# Editing a minibinder against a bacterial transcriptional regulator

The target is a bacterial transcriptional regulator.

Target sequence: MKTLTKAEEQVMHILWNLKEGVVKQVVDEFGDDKPAYTTVATVLNVLEKKGFVTHKKIGNTNLFSPAVSKTDYTKVQFSSLLKNYFNGSFPKMATFFAKENNLGIEELEEMLKMTENELNKEKND

Starting binder sequence: SHERIARLIFYIYFAVKNRRLNRRLRERVLRVLRRLADRLEREDSEEARELRSAAEFLIDLIRERYRNQ

Predicted complex (target, then binder):
């Protein structure tokens, strides 16, 4: 699946929430950093070219909707992360999954504690 | 680090897939995942966006897998 820029992802998140929308509706969903109408229109056209968005015509305007569900997008991103983590190596994947069968809940709890401690330190800054 | 976050995400995924999360641990995992997603949203990098997407995927997966429990 093709990668998205930050702007493209922002527009996709807006469109997933709207279900469908015209350019003005997407623009209106931006907060204080509202982009120009033409900027959003260009991003939507790029997303359509990448296969993430489709449109239908309502009168003289295009009504855009996601062609890829949020669930499918995040699943593909997760699968890509998995492949990158193992460098596409089946033996590394097999070794990790064999260890996972022997891992207890205690290992997960330890990892959660370490992560919570790190997140709490950032909060104090 | 991003590597440590990735490792945690993978362990959570397999714990969910094997139905090894009790209710207390599930709630803790959801809280940590939400905090990570919020933290990663403030980063401006492709790796942070991928990790955020993975965290959001796990939140949805946990909600769906344990909806009736």
């Amino acid at each position: 699946m093709k990668t998205l820029t930050k702007a493209e992802e922002q527009v996709m998140h807006i469109l997933w929430n709207l279900k469908e929308g015209v350019v003005k509706q997407v623009v209106d969903e931006f907060g204080d950093d509202k982009p120009a109408y033409t900027t959003v229109a260009t991003v939507l056209n790029v997303l359509e070219k990448k296969g993430f968005v489709t449109h239908k015509k309502i009168g003289n305007t295009n009504l855009f909707s996601p062609a890829v569900s949020k669930t499918d997008y995040t699943k593909v991103q997760f699968s890509s992360l998995l492949k990158n983590y193992f460098n596409g190596s089946f033996p590394k994947m097999a070794t990790f999954f064999a260890k996972e069968n022997n891992l207890g809940i205690e290992e997960l709890e330890e990892m959660l504690k370490m992560t919570e401690n790190e997140l709490n330190k950032e909060k104090n800054d | 680090s991003h590597e440590r976050i990735a490792r945690l995400i993978f362990y959570i995924y397999f714990a969910v897939k094997n139905r090894r999360l009790n209710r207390r641990l599930r709630e803790r995992v959801l809280r940590v995942l939400r905090r990570l997603a919020d933290r990663l949203e403030r980063e401006d990098s492709e790796e942070a966006r991928e990790l955020r997407s993975a965290a959001e995927f796990l939140i949805d997966l946990i909600r769906e897998r344990y909806r009736n429990q």

All structures and effects on binding described here are computed predictions, not measurements.

## 1. F10Y and L36R

Problem: The template, meaning the best design so far, is initially the starting binder. Its F10, in helix 1, packs against target F78, L81, L82, Y85 and F96, and its L36, in helix 2, against target T115 and L119. Do F10Y and L36R together impair predicted binding?

Solution: Yes, predicted binding is impaired, and the template stays. The candidate has no reliable pose. Both edits bring polar groups into largely hydrophobic contacts, which may be costly, but either could be responsible.

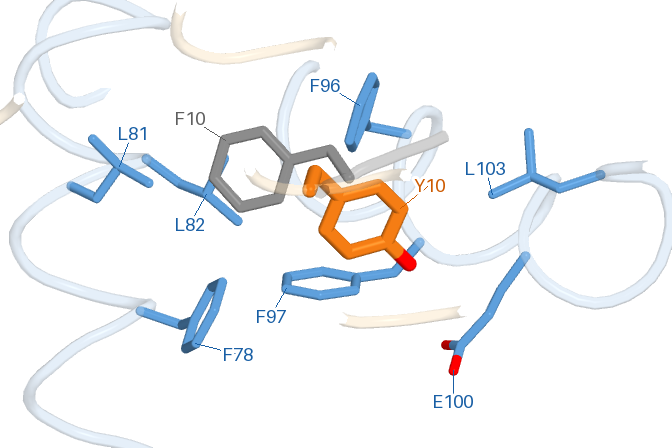
F10Y near target F78, L81, L82 and F96, with the old side chain in gray, the new one in orange and target residues in blue. These views use one predicted model apiece and draw its polar contacts as dashes; the text follows the consensus of the predictions, so the two can differ.

## 2. Y11M

Problem: Y11, in binder helix 1, lies against target F96, E100, L103 and M111. What happens to predicted binding with Y11M?

Solution: It is roughly unchanged, so the template stays. Methionine settles against target E107, L108 and M111, while binder R20 loses its hydrogen bond to the target's L103 backbone. A flexible side chain can apparently stand in for the ring.

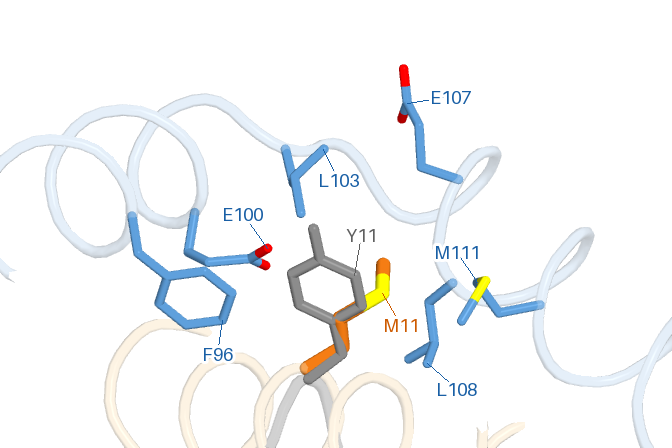
Y11M with target F96, E100, L103, E107, L108 and M111.

## 3. R24H

Problem: R24, in binder helix 2, forms a salt bridge with target E109. Imagine a candidate differing only by R24H. How would its predicted affinity compare?

Solution: It is comparable, and the edit is not kept. Histidine makes no lasting target contact, while binder D44 gains a salt bridge with target K6. The original bridge may contribute little, or the new one may compensate.

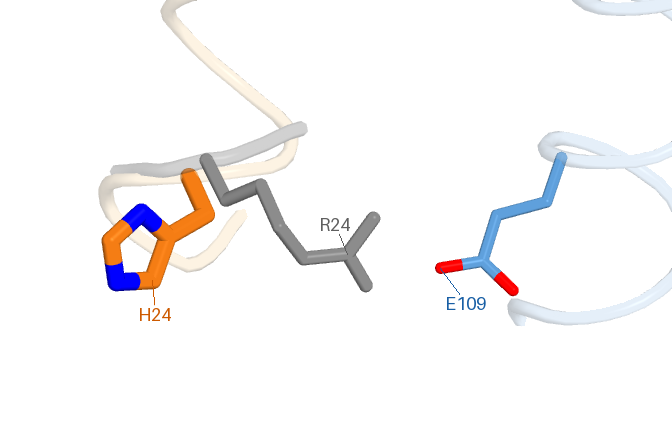
R24H with target E109.

## 4. A6I

Problem: A6, in binder helix 1, has no consistent contact with the target. Is A6I expected to increase affinity?

Solution: Yes, an increase is expected, and this candidate becomes the template. Isoleucine packs against target L81 and Y85, probably covering hydrophobic surface that alanine cannot reach. Elsewhere, binder E3 gains a hydrogen bond to target Y85, and binder S53 and L58 meet target T74 and F78, respectively.

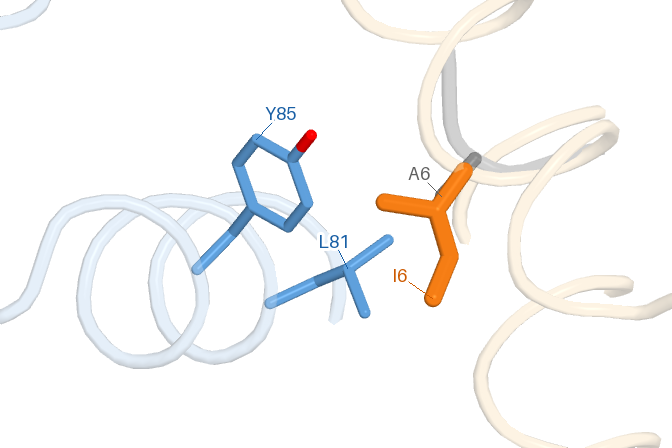
A6I with target L81 and Y85.

## 5. R7Y

Problem: R7, in binder helix 1, only grazes target Y85, F96, E107 and M111. Is the R7Y candidate predicted to bind more strongly than the template, or more weakly?

Solution: Neither; predicted binding is equivalent, and the template stays. Tyrosine packs on target F96, and binder L25 reaches target L108. However, binder E3 loses its hydrogen bond to target Y85, and binder I6 leaves target L81. The gains and losses may cancel.

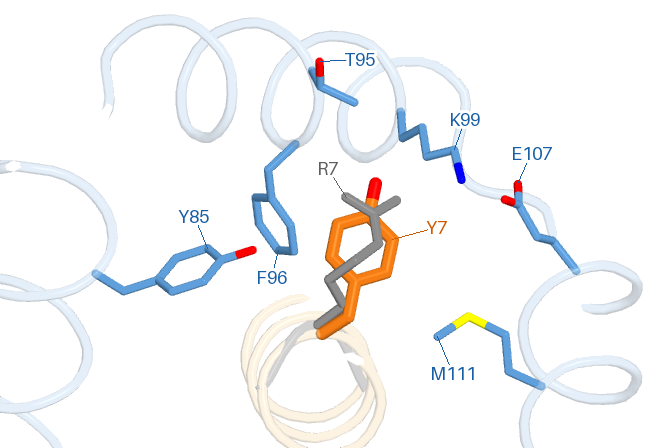
R7Y with target Y85, F96, E107 and M111.

## 6. V32H

Problem: V32, in binder helix 2, rests on target L112, T115 and E116. Does V32H impair predicted binding?

Solution: Yes, it is impaired, and the edit is dropped. Histidine keeps those neighbors and even adds a hydrogen bond to target T115. Yet binder I6 and L58 lose their packing on target L81 and F78, suggesting that the larger, more polar ring shifts the binder's overall fit.

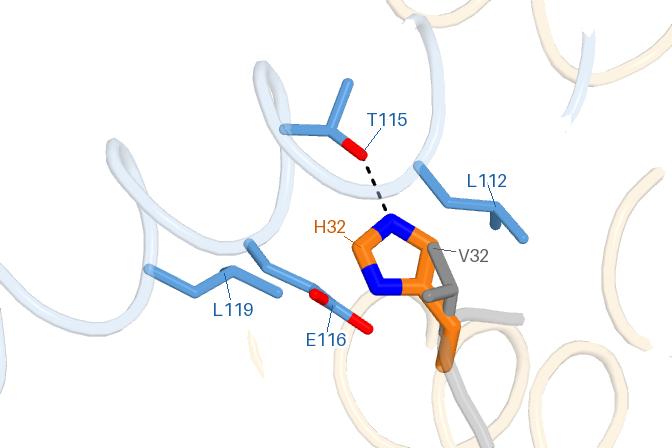
V32H with target L112, T115, E116 and L119.

## 7. I12F and R49W

Problem: I12, in binder helix 1, brushes target L108, and R49, in helix 3, lies against target K6 and E9. What happens to predicted binding with I12F and R49W?

Solution: It weakens, and the template stays. No dependable pose emerges. Phenylalanine might crowd the binder's helices, or tryptophan might suit the charged target patch poorly; the pair cannot separate these possibilities.

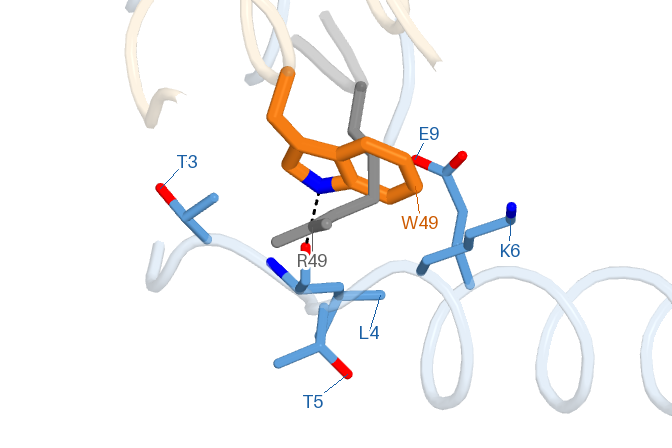
R49W with target L4, K6 and E9.

## 8. L36E and A54M

Problem: In the template, L36 of helix 2 touches target T115, and A54 of helix 3 sits against target F78. Imagine making L36E and A54M together. How would predicted affinity compare?

Solution: It is much lower, with no trustworthy pose, and neither edit is kept. Glutamate puts charge where leucine packed, and methionine may need more room than target F78 allows. Either or both could explain the drop.

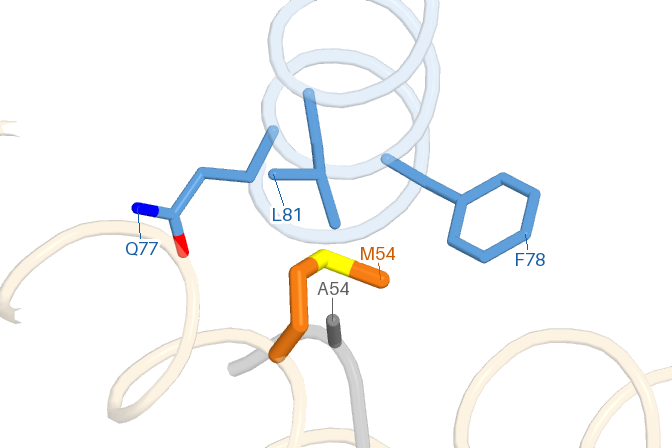
A54M with target Q77, F78 and L81.

## 9. Y13I

Problem: Y13, in binder helix 1, packs against target F78. Is Y13I expected to increase affinity?

Solution: No, a decrease is expected, so tyrosine stays. The pose becomes uncertain. Isoleucine is hydrophobic but shorter and branched, so it may fail to replace the broad contact between aromatic rings.

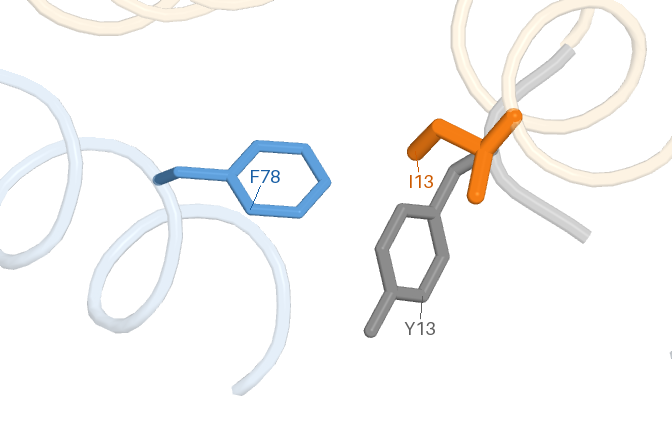
Y13I with target F78.

## 10. F14L

Problem: F14, in binder helix 1, lies against target F97. Is the F14L candidate predicted to be a stronger binder than the template, or a weaker one?

Solution: A weaker one is predicted, and the edit is dropped. Leucine packs on target E100 instead. Binder E3 also loses its hydrogen bond to target Y85, and binder L8 leaves target L112. Giving up the hydrophobic contact with target F97 may unsettle helix 1.

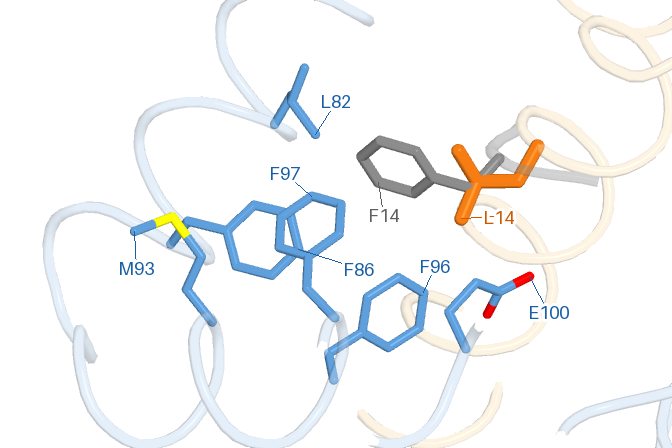
F14L with target F96, F97 and E100.

## 11. D44N and S53E

Problem: D44, in a binder loop, forms a salt bridge with target K6, while S53, in helix 3, contacts target T74 and Q77. Do D44N and S53E impair predicted binding?

Solution: Yes, it suffers, and the template stays. Neutral N44 hardly reaches target K6. Binder E53 hydrogen-bonds to target H13 but sits near the negatively charged target E9. Lost attraction and new repulsion could both contribute.

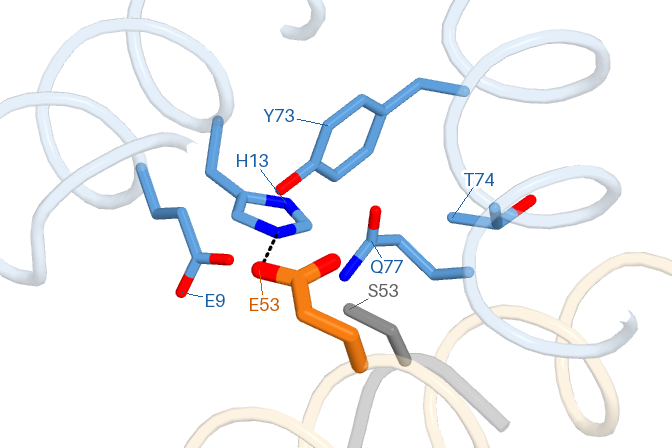
S53E with target E9, H13, T74 and Q77.

## 12. R52S and E56D

Problem: In binder helix 3, R52 packs against and hydrogen-bonds to target H13, and E56 forms a salt bridge with target K70. What happens to predicted binding with R52S and E56D?

Solution: Very little changes, and the template stays. Serine makes no regular target contact, and aspartate only skims target H13 and T74. The lost polar contacts seem dispensable, perhaps because water competes for them.

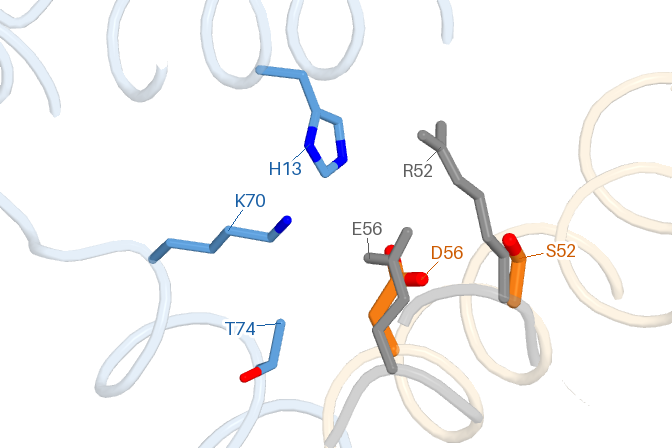
R52S and E56D with target H13, K70 and T74.

## 13. S53A and A54Y

Problem: In binder helix 3, S53 touches target T74 and Q77, and A54 touches target F78. Imagine a candidate with S53A and A54Y. How would its predicted affinity compare?

Solution: It is lower, so neither edit is kept. Alanine scarcely meets target T74. Tyrosine packs on target Q77, F78 and L81 and hydrogen-bonds to the Q77 backbone, but binder R49 and L51 lose their packing on target E9 and L81. The ring may wedge helix 3 away, though S53A could also matter.

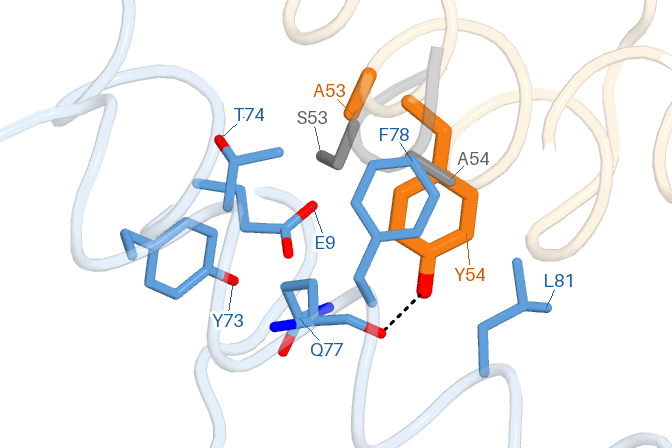
S53A and A54Y with target T74, Q77, F78 and L81.

## 14. L25N and A54E

Problem: L25, in binder helix 2, lightly touches target L108, E109 and L112, while A54, in helix 3, packs on target F78. Are L25N and A54E expected to increase affinity?

Solution: No, a large decrease is expected, and the template stays. The candidate finds no convincing pose. Both edits put polar groups beside hydrophobic target residues, and glutamate adds charge and bulk, but their separate effects are unknown.

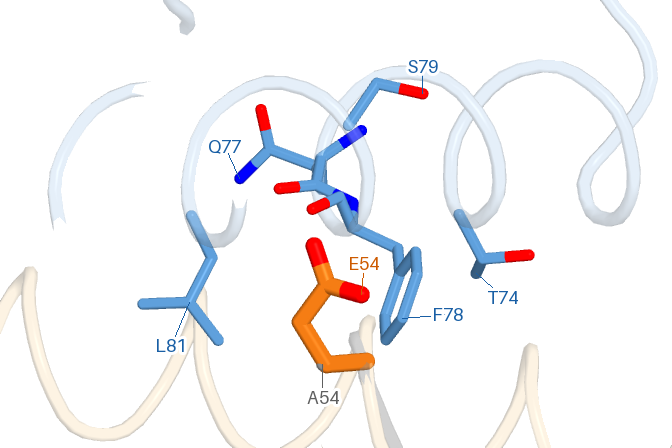
A54E, with the candidate laid onto the template's pose, beside target Q77, F78 and L81.

## 15. Y11R and L51I

Problem: Y11, in binder helix 1, now packs on target F96, E107 and M111 and hydrogen-bonds to E107. L51, in helix 3, contacts target L81. Is a candidate with Y11R and L51I predicted to bind more strongly or more weakly?

Solution: Stronger binding is predicted, making this the new template. Arginine packs on target F96, E100 and M111 and forms salt bridges with target E100 and E107. Isoleucine retains target L81, whose backbone gains a hydrogen bond from binder E50. Arginine plausibly offers methionine's flexible packing plus a complementary charge, but L51I may share the credit.

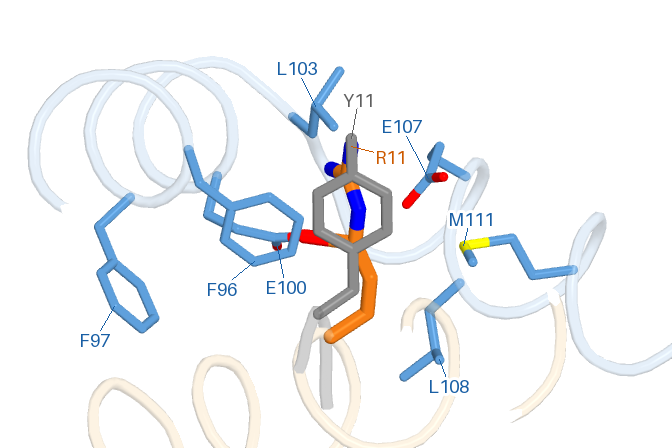
Y11R with target F96, E100, E107 and M111.

## 16. F14V and F57Y

Problem: F14, in binder helix 1, now contacts target F97, E100 and N101. F57, in helix 3, lies on target T74, K75 and F78. Do F14V and F57Y impair predicted binding?

Solution: No, it improves, and both edits enter the template. Valine touches target E100 and, unlike leucine earlier, keeps target F97. Tyrosine has the same partners as the ring it replaces. These contacts do not explain the gain or show which edit provides it.

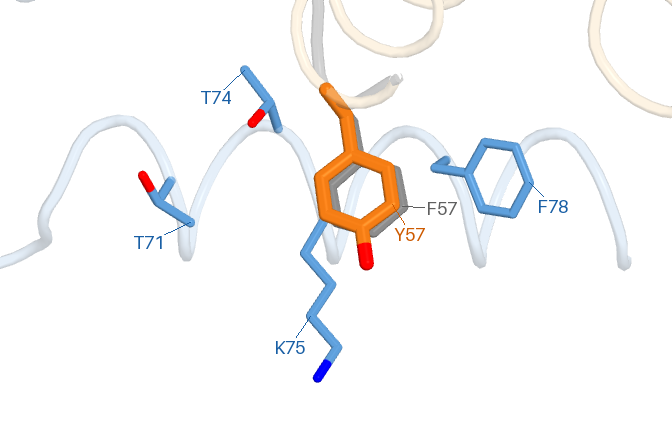
F57Y with target T71, T74, K75 and F78.

## 17. A54S

Problem: A54, in binder helix 3, still rests against target F78. What happens to predicted binding with A54S?

Solution: It improves, and the candidate becomes the template. Serine packs on target F78 just as alanine does, so the contacts leave the gain unexplained. Its small size may be why it fits, since methionine, tyrosine and glutamate here all appear in poorer candidates, though each alongside another edit.

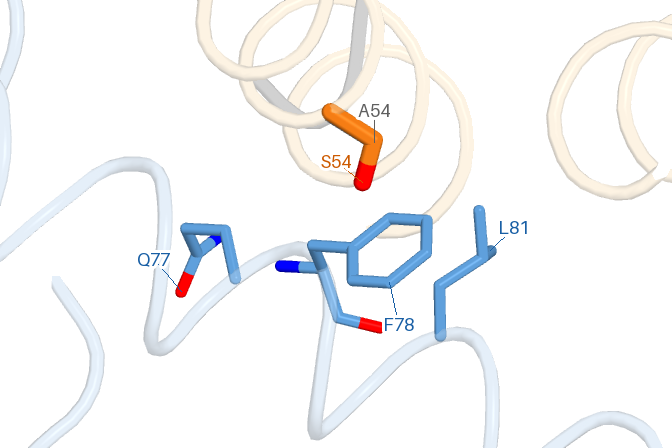
A54S with target Q77, F78 and L81.

## 18. E50K

Problem: E50, in binder helix 3, hydrogen-bonds to target S80 and N84 and packs on target S80 and L81. Imagine changing only E50K. How would predicted affinity compare?

Solution: It is about the same, so the template stays. Lysine packs on target Q77, S80 and L81 and hydrogen-bonds to S80, while binder F10 loses touch with target F86. These uncharged partners seem to tolerate either charge.

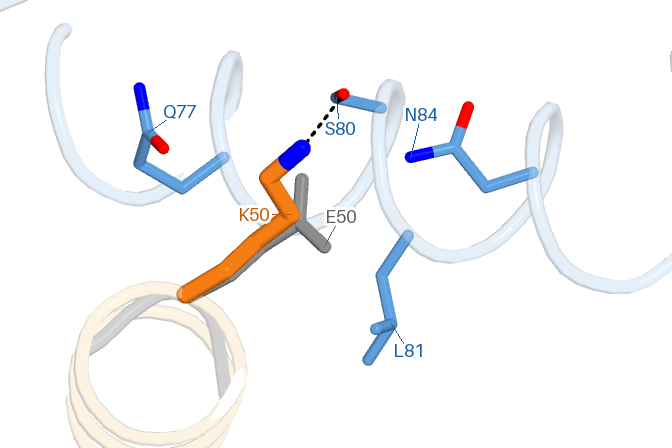
E50K with target Q77, S80, L81 and N84.

## The resulting design

The best design comes from candidate 17 and carries A6I, Y11R, F14V, L51I, A54S and F57Y. It is predicted to bind far better than the starting binder, with a confidently modelled interface.

Final binder sequence: SHERIIRLIFRIYVAVKNRRLNRRLRERVLRVLRRLADRLEREDSEEAREIRSSAEYLIDLIRERYRNQ

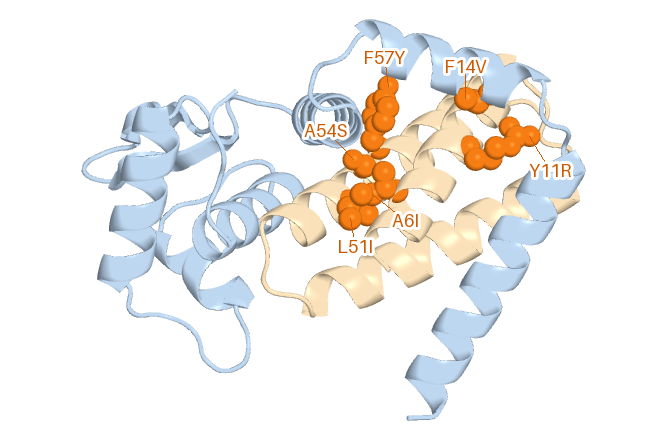
The whole final complex, with the target in pale blue, the binder in pale orange and side chains that differ from the start as orange spheres.

## What this target wants from a binder

The predictions favor hydrophobic cover over target F78, L81, L82, Y85, F96 and F97. Binder helix 1 supplies it through I6, I9, V14 and the aromatic F10 and Y13. Helix 3 adds I51, a ring at position 57 and a small residue at 54, where serine does best. Binder L8, L25, V29, V32 and L36 provide aliphatic packing along target I105, M111, L112, T115 and L119.

Arginine at binder position 11 appears to suit the acidic patch around target E100, although it is only tried with another edit. Polar contacts from binder positions 24, 50, 52 and 56 look more adaptable.

The predictions disfavor histidine at binder position 32, isoleucine at 13 and leucine at 14. Paired edits also argue, less directly, against bulk at 54, charge at 36, added polarity at 10 or 25, and an acidic side chain near target E9. A new local contact is no guarantee of better predicted binding, especially when packing elsewhere is lost.